# Mutating a minibinder against an Arabidopsis germin-like protein

The target is germin-like protein subfamily 1 member 7 from Arabidopsis thaliana.

Target sequence: YDPSPLQDFCVAVDDASGVFVNGKFCKDPKYVKAEDFFTSGLNIAGNTINRVGSNVTNVNVDKIPGLNTLGVSLVRIDFAPGGQNPPHTHPRATEILVVVEGTLLVGFVTSNQDNNRLFSKVLYPGDVFVFPIGMIHFQVNVGRTNAVAFAGLGSQNPGTITIADAVFGSKPSIMPEILAKAFQLDVNVVKYLEARFSSNYDRHY

Starting binder: SDFEEELEEFKRQLAEMIESGDADADRGRELFIRLIDIVDPGDEDKLLRAASVYMAASEIANAN

Here is the predicted structure of the unmutated complex.
Amino acid sequence: YDPSPLQDFCVAVDDASGVFVNGKFCKDPKYVKAEDFFTSGLNIAGNTINRVGSNVTNVNVDKIPGLNTLGVSLVRIDFAPGGQNPPHTHPRATEILVVVEGTLLVGFVTSNQDNNRLFSKVLYPGDVFVFPIGMIHFQVNVGRTNAVAFAGLGSQNPGTITIADAVFGSKPSIMPEILAKAFQLDVNVVKYLEARFSSNYDRHY
Amino acid sequence: SDFEEELEEFKRQLAEMIESGDADADRGRELFIRLIDIVDPGDEDKLLRAASVYMAASEIANAN
């Protein structure tokens, strides 16, 4: 049983014309097989030749139909040397991560109520770190070789918000004057950033 | 210390790449790796400082 939201919102309607969103119908139990709980290929490295030098391979309910209603998913994360998973949050899940290869610097930042504290750690193979639900967090490969991590997330659909993409790349754009005041930046710096982040860069995580 | 001098040089190199419009994610990563090579792998404070500069600069450089 997973009481967590499966999507950012579901606006109520009063009649039967409603749309079923991210929930899935159940297969008749008589026809369920072991393959409904199975996928393969998570031993295969993702392609890290990109702007951030990292790649996330998701194993969620879209890959394993048997995960439906079970409240977990799994990811493999590959990092080239110096690769990063930039500051982001999972709005619907806590994440527990284990390093299996290489060396990762990780951290998360607490809420305003806890004074925006940074908790960071360098992880070696076999080390485990927890990113509490909703906290802004990051990982960086600080080793000379590829790093590989696996993480469990407490939702069949955790969601991802990459902070820079959301703030500077929203559609439509947040007014530059709002962001300039919020970040204490020259408005022209903000306009520059919004122009760059709106140009077909997006995160399909 | 050698790290403080190298960190300031790293900042200058990244700033020059951004200003020239010759931003290259591979070049930025190479500079970052060279910086952290002089850091004891267990020195989390120095690694965090280097990574913080690198992550901030890489977002700006990739936007160019």

All structures and outcomes here are computed predictions, and none has been checked by experiment.

1. The first mutant combines Asp26→Phe, at a binder position with no steady contact, and Asn64→Gln, at one that grazes target Arg196. The predicted binding verdict is neutral, so the starting design remains the reference, the best design so far. The mutant's pose is too uncertain to interpret.

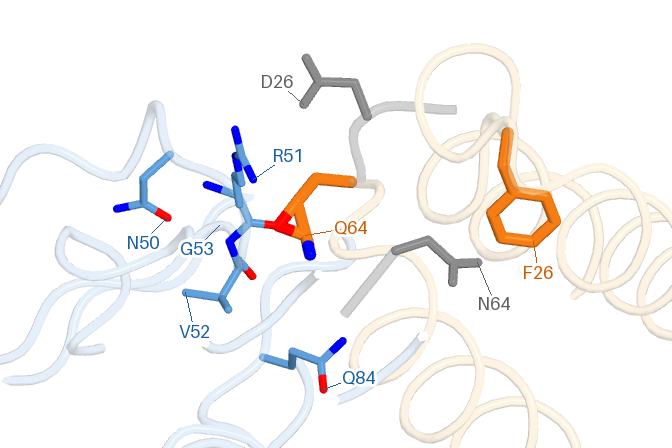
Asn64→Gln and Asp26→Phe near target Asn50, Arg51 and Gln84, with the old binder overlaid on the new pose (old side chains gray, new orange, target blue). Here and below, any dashes link polar atoms that lie close in one sampled model; only those that persist from model to model count as bonds in the text.

2. Next come Gly42→Ile, Glu44→Gly and Ala63→Ile. Gly42 grazes target Tyr124, Glu44 forms a salt bridge with target Lys121, and Ala63 rests against target Arg196. In summary, a predicted setback. No reliable pose emerges, though removing the salt bridge and putting flexible glycine in a helix could both hurt.

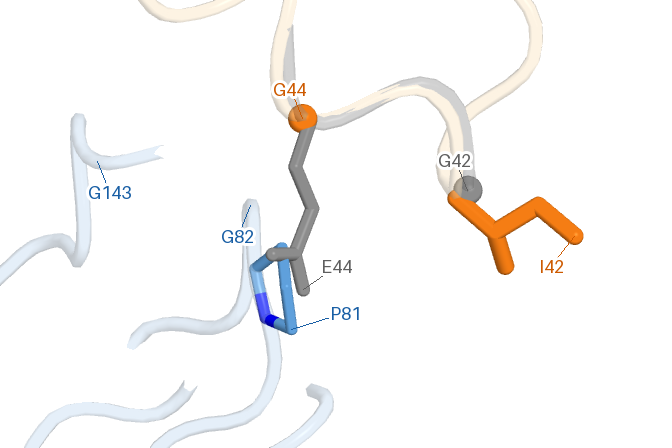
Glu44→Gly and Gly42→Ile overlaid near target Pro81, Gly82 and Gly143.

3. Phe32→Tyr alters a ring lying against target Gly82 and Val140, Ser58→Gln replaces a hydrogen-bond partner of target Gln84, and Gly42→Met enlarges the loop glycine. Carrying these, the modelled complex appears less stable than the reference. Its placement is uncertain, so contacts offer no explanation.

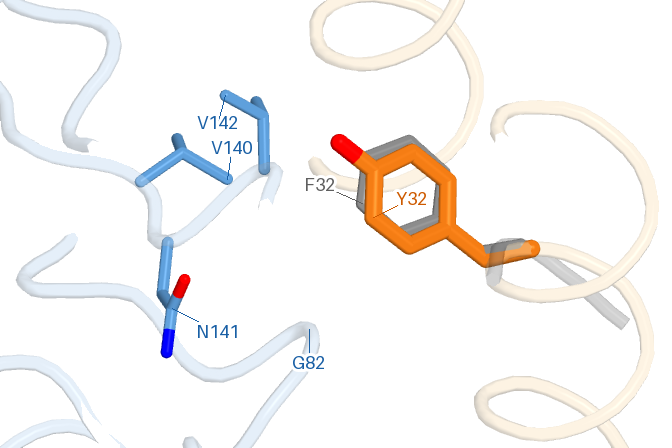
Phe32→Tyr beside target Gly82, Val140 and Val142.

4. Gly42→Trp and Glu44→Leu revisit the loop and the salt bridge, while Leu47→Ile reshapes a contact with target Val142. The predicted verdict is unfavorable, with no dependable pose. All three mutants replacing Gly42 fare worse, so the loop may need glycine's flexibility, although other mutations always come along.

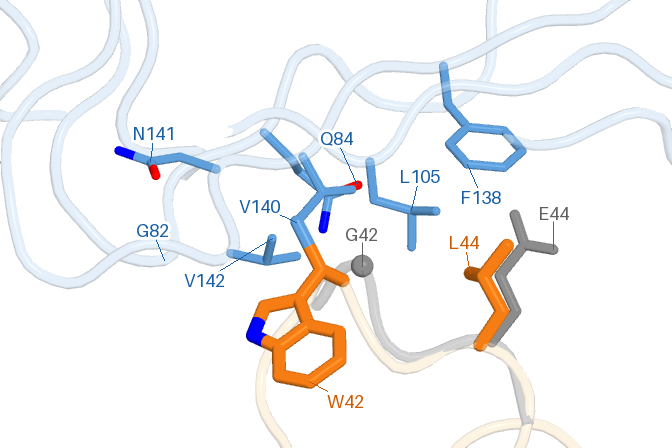
Gly42→Trp and Glu44→Leu overlaid near target Leu105, Phe138 and Val140.

5. Arg29→Asn, Asn62→Asp and Ala63→Asp change residues touching target Gly82, Arg51 and Arg196, respectively. The computed result is a setback. Acids might seem natural partners for those arginines, but there is no trustworthy pose to show any pairing.

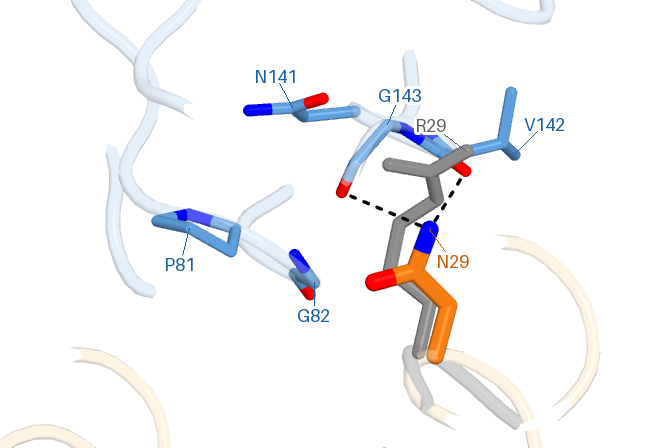
Arg29→Asn overlaid near target Pro81, Gly82 and Val142.

6. Asp26→Phe returns with Glu59→Met, in helix 3, where the glutamate only brushes target Pro86, Ala164 and Phe197. The modelled complex appears more stable and becomes the reference. Met59 packs against target Ala164 and Phe168, and its backbone hydrogen-bonds to target Arg196, while Phe26 finds no steady partner. A flexible, greasy side chain probably suits this nonpolar patch better than a charge, though Met59 is not tested alone.

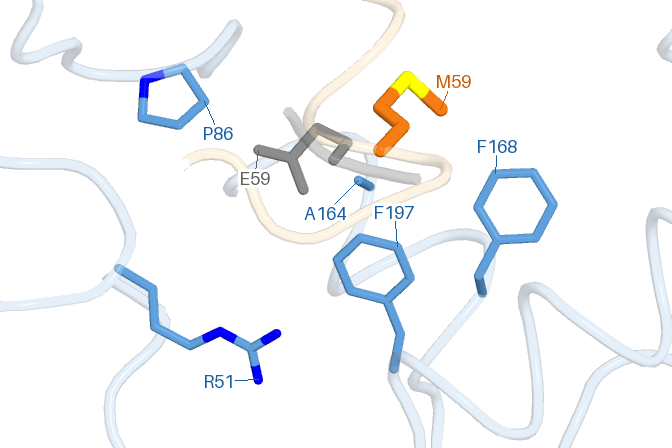
Glu59→Met among target Ala164, Phe168 and Phe197.

7. This mutant has Ser20→Asn, Asp37→Ser and Pro41→Leu. Ser20 makes no steady contact, Asp37 forms a salt bridge with target Arg144, and the Pro41 backbone bonds to target Tyr124. The predicted verdict is favorable, and all three carry forward. Leu41 reaches target Val142, Ser37 holds Arg144 through a backbone hydrogen bond, and Asn20 stays unengaged. The added nonpolar packing may outweigh the lost salt bridge.

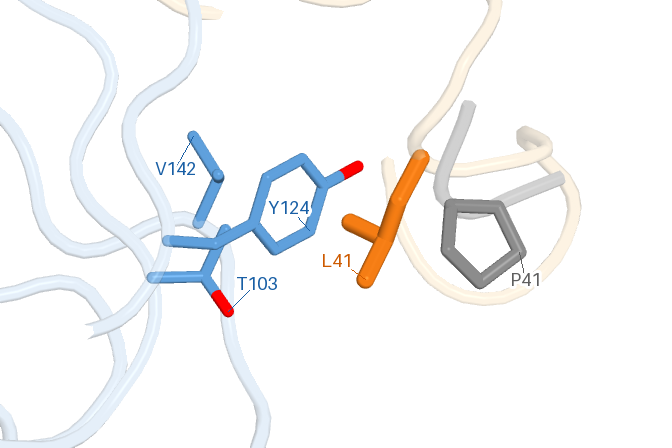
Pro41→Leu beside target Thr103, Tyr124 and Val142.

8. Ile33→Val and Ile36→Val shorten helix 2 side chains touching target Pro81 and Val142, while Asn62→Leu replaces a residue now hydrogen-bonded to target Arg196. In summary, a large predicted setback. Leu62 meets target Arg51 and Phe197, but both valines only skim the surface, and Met59 leaves target Ala164. Trimming both isoleucines together may loosen the fit.

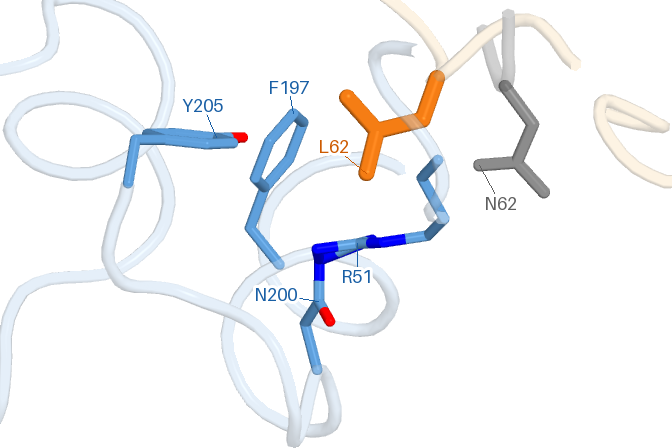
Asn62→Leu overlaid near target Arg51 and Phe197.

9. Phe32→Tyr and Ser58→Gln return as a pair, changing the ring on target Gly82 and Val140 and the bond to target Gln84. The modelled complex appears far less stable than the reference. Tyr32 keeps its neighbors and Gln58 bonds to the backbone of target Arg51, but binder Leu41 and Glu44 lose contacts. Extra bulk at either position may shift the binder.

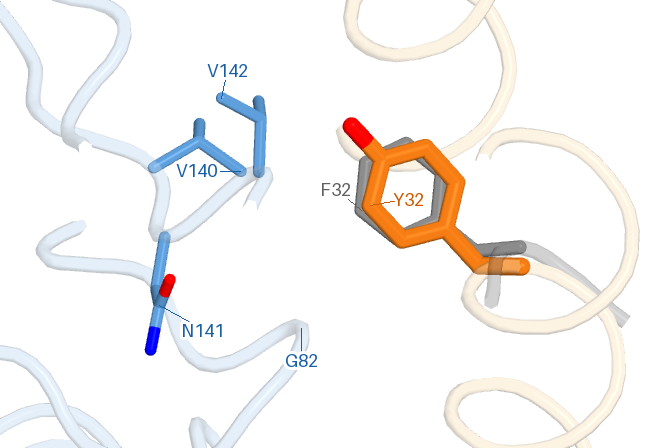
Phe32→Tyr with target Gly82, Val140 and Asn141.

10. Ile36→Thr, Met59→Phe and Asn62→Leu alter, in turn, the contacts with target Val142, the Ala164/Phe168/Phe197 patch and Arg196. Looking at this trio, the predicted verdict is unfavorable. Phe59 reaches target Leu193 and Leu62 lies against target Arg51 and Phe197, but Thr36 hardly meets Val142. Polar threonine may suit that nonpolar neighbor poorly, or the rigid ring may displace helix 3, where positions 60 and 61 lose their earlier backbone bonds.

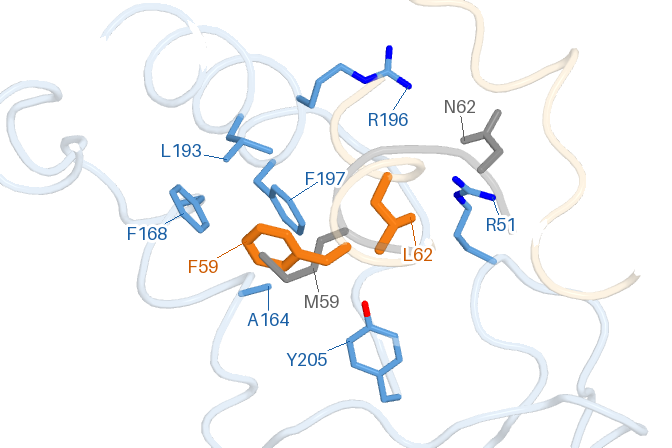
Met59→Phe and Asn62→Leu among target Arg51, Phe168, Leu193 and Phe197.

11. The same Met59→Phe and Asn62→Leu now accompany Ile33→Val, at the contact with target Pro81. The computed result is a setback. Val33 keeps that contact, Phe59 touches target Ala164 and Phe197, and Leu62 meets target Arg51 and Val52. Binder Tyr54, however, loses its packing against target Gly82 and Val140, suggesting a cost at the center of the interface.

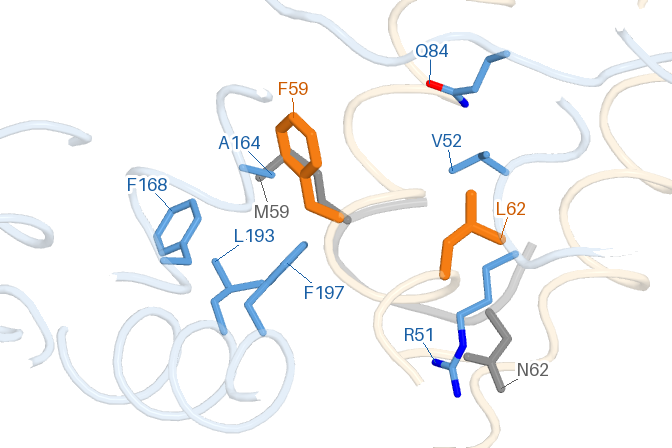
Met59→Phe and Asn62→Leu among target Arg51, Val52, Ala164 and Phe197.

12. Ser37→Asp and Ile60→Gln change residues whose backbones bond to target Arg144 and Tyr192, and Glu44→Leu replaces the partner of target Lys121. The modelled complex appears far less stable than the reference and has no convincing pose. Every mutant lacking Glu44 fares worse, which hints that its salt bridge and its bond to the target Val122 backbone matter.

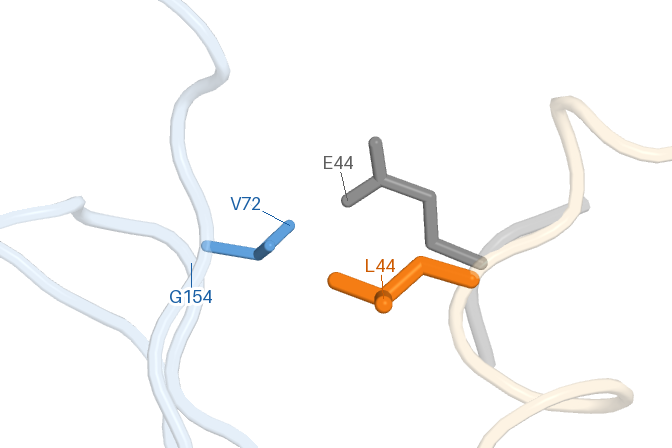
Glu44→Leu overlaid near target Val72 and Gly154.

13. Ile36→Val and Asn62→Leu, at the contacts with target Val142 and Arg196, are joined by Ala57→Phe, at a position with no steady partner. The predicted verdict is slightly favorable, making this the reference. Leu62 packs against target Arg51 and Val52, and binder Ala25 and Phe26 also settle against Arg51. Val36 only grazes Val142, Phe57 stays unengaged, and Met59 loses target Phe168. Gains around Arg51 may narrowly outweigh the losses.

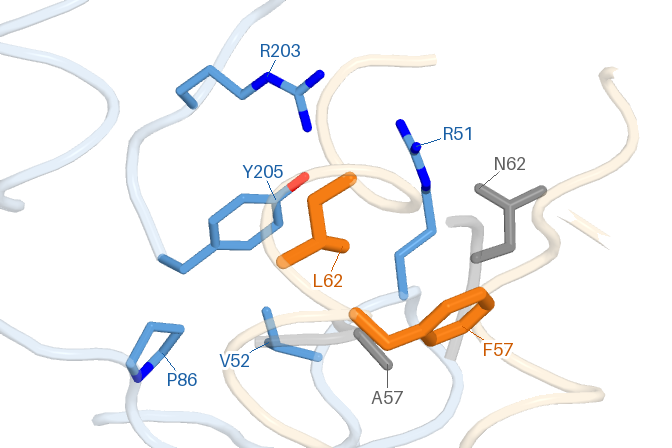
Asn62→Leu and Ala57→Phe overlaid near target Arg51, Val52 and Pro86.

14. Next are Met55→Tyr, Ala61→Asp and Ala63→Asp. Met55 sits on target Phe138 and Val140, the Ala61 backbone bonds to target Arg51, and Ala63 touches target Arg196 and Phe197. In summary, a large predicted setback. Tyr55 moves to target Pro86 and Pro87, Asp61 meets target Val189, Asp63 loses contact, and the Glu44 salt bridge breaks. The larger ring, the new charges or both may push helix 3 out of place.

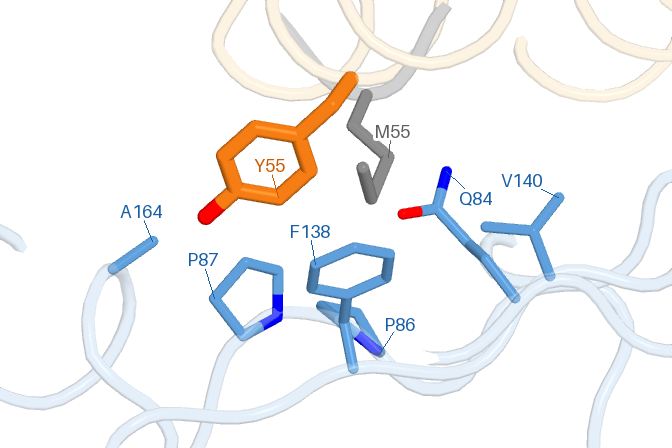
Met55→Tyr among target Pro86, Pro87, Phe138 and Val140.

15. Phe26→Asp removes a ring from target Asn50 and Arg51, Leu41→Tyr enlarges a residue on target Thr103, Tyr124 and Val142, and Met59→Phe changes the contact with target Ala164. The modelled complex appears far less stable than the reference. Tyr41 trades Val142 for target Gly143 and Arg144, Phe59 adds nonpolar neighbors, and Asp26 has no steady partner. Lost contacts around Asn50 and Arg51 may cost more than the new rings supply.

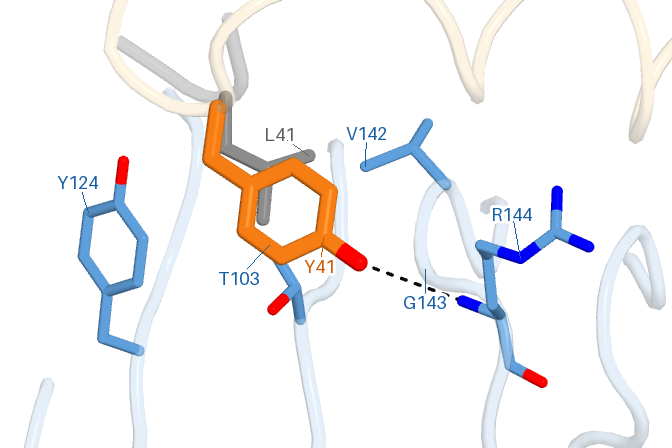
Leu41→Tyr beside target Thr103, Tyr124 and Arg144.

16. Phe26→Gln and Arg29→Tyr replace two residues touching target Asn50, while Met59→Ile puts a branched side chain at the contact with target Ala164. The predicted verdict is strongly unfavorable. The pose is too uncertain to reveal why, though this mutant also gives up Phe26.

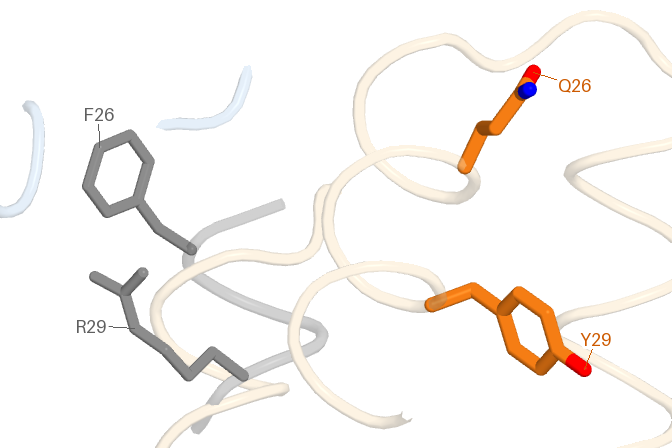
Arg29→Tyr and Phe26→Gln overlaid, with no target residue close enough to draw.

17. Asp2→Ser changes a residue with no steady contact, Ser37→Ala one that grazes target Arg144, and Met59→Leu the partner of target Ala164. In summary, a neutral predicted change, so the reference stays. The Ala37 backbone bonds to Arg144, and Leu59 lies against target Phe168, Leu193 and Phe197. Leucine seems a workable nonpolar substitute here.

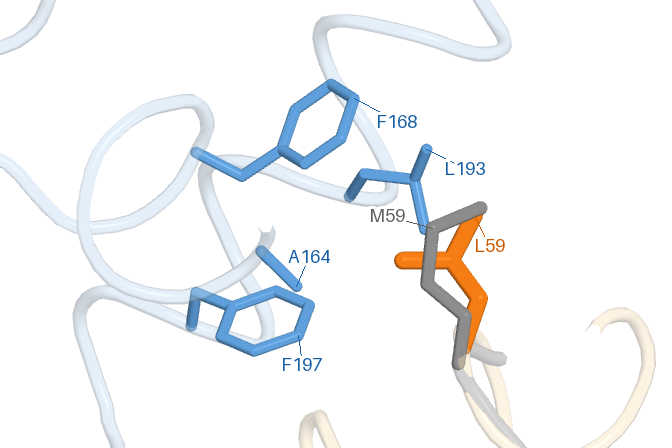
Met59→Leu among target Ala164, Phe168, Leu193 and Phe197.

The best design overall is mutant 13, which carries Ser20→Asn, Asp26→Phe, Ile36→Val, Asp37→Ser, Pro41→Leu, Ala57→Phe, Glu59→Met and Asn62→Leu. It is predicted to bind far better than the start, with moderate confidence in its modelled interface.

Final binder: SDFEEELEEFKRQLAEMIENGDADAFRGRELFIRLVSIVDLGDEDKLLRAASVYMAFSMIALAN

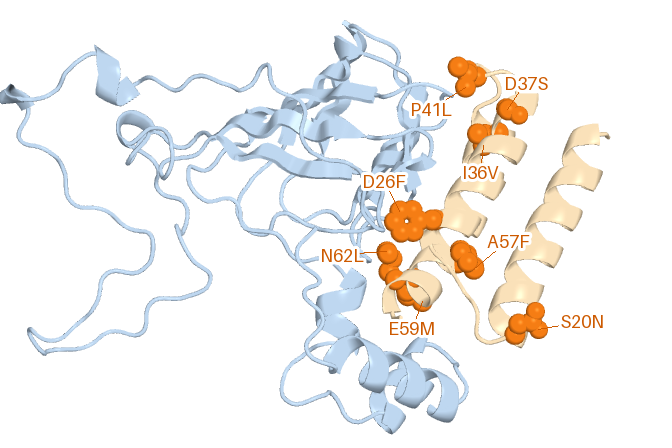
The whole final complex, with the target pale blue, the binder pale orange and side chains that differ from the start as orange spheres.

For this target, the predictions favor nonpolar packing held in place by a few polar anchors, although mutations always come in groups and individual roles remain inferences. Binder position 59 suits methionine or leucine, facing the target patch of Ala164, Phe168 and Phe197. Leucine at 41 covers target Tyr124 and Val142, while phenylalanine at 26 and leucine at 62 gather around target Arg51. Leu62 also appears in several poorer mutants, so its value probably depends on its company.

The favored designs keep binder Phe32, Ile33, Leu47, Leu48, Tyr54 and Met55 over the target's strands and its Pro81–Gly82 loop. They also keep Gly42, an acid at 44 for target Lys121, and a small hydrogen-bonding residue at 58 for target Gln84. The predictions disfavor combinations that remove Glu44 or Phe26, enlarge positions 32, 42, 55 or 58, put phenylalanine at 59, or add aspartates at 61 to 63.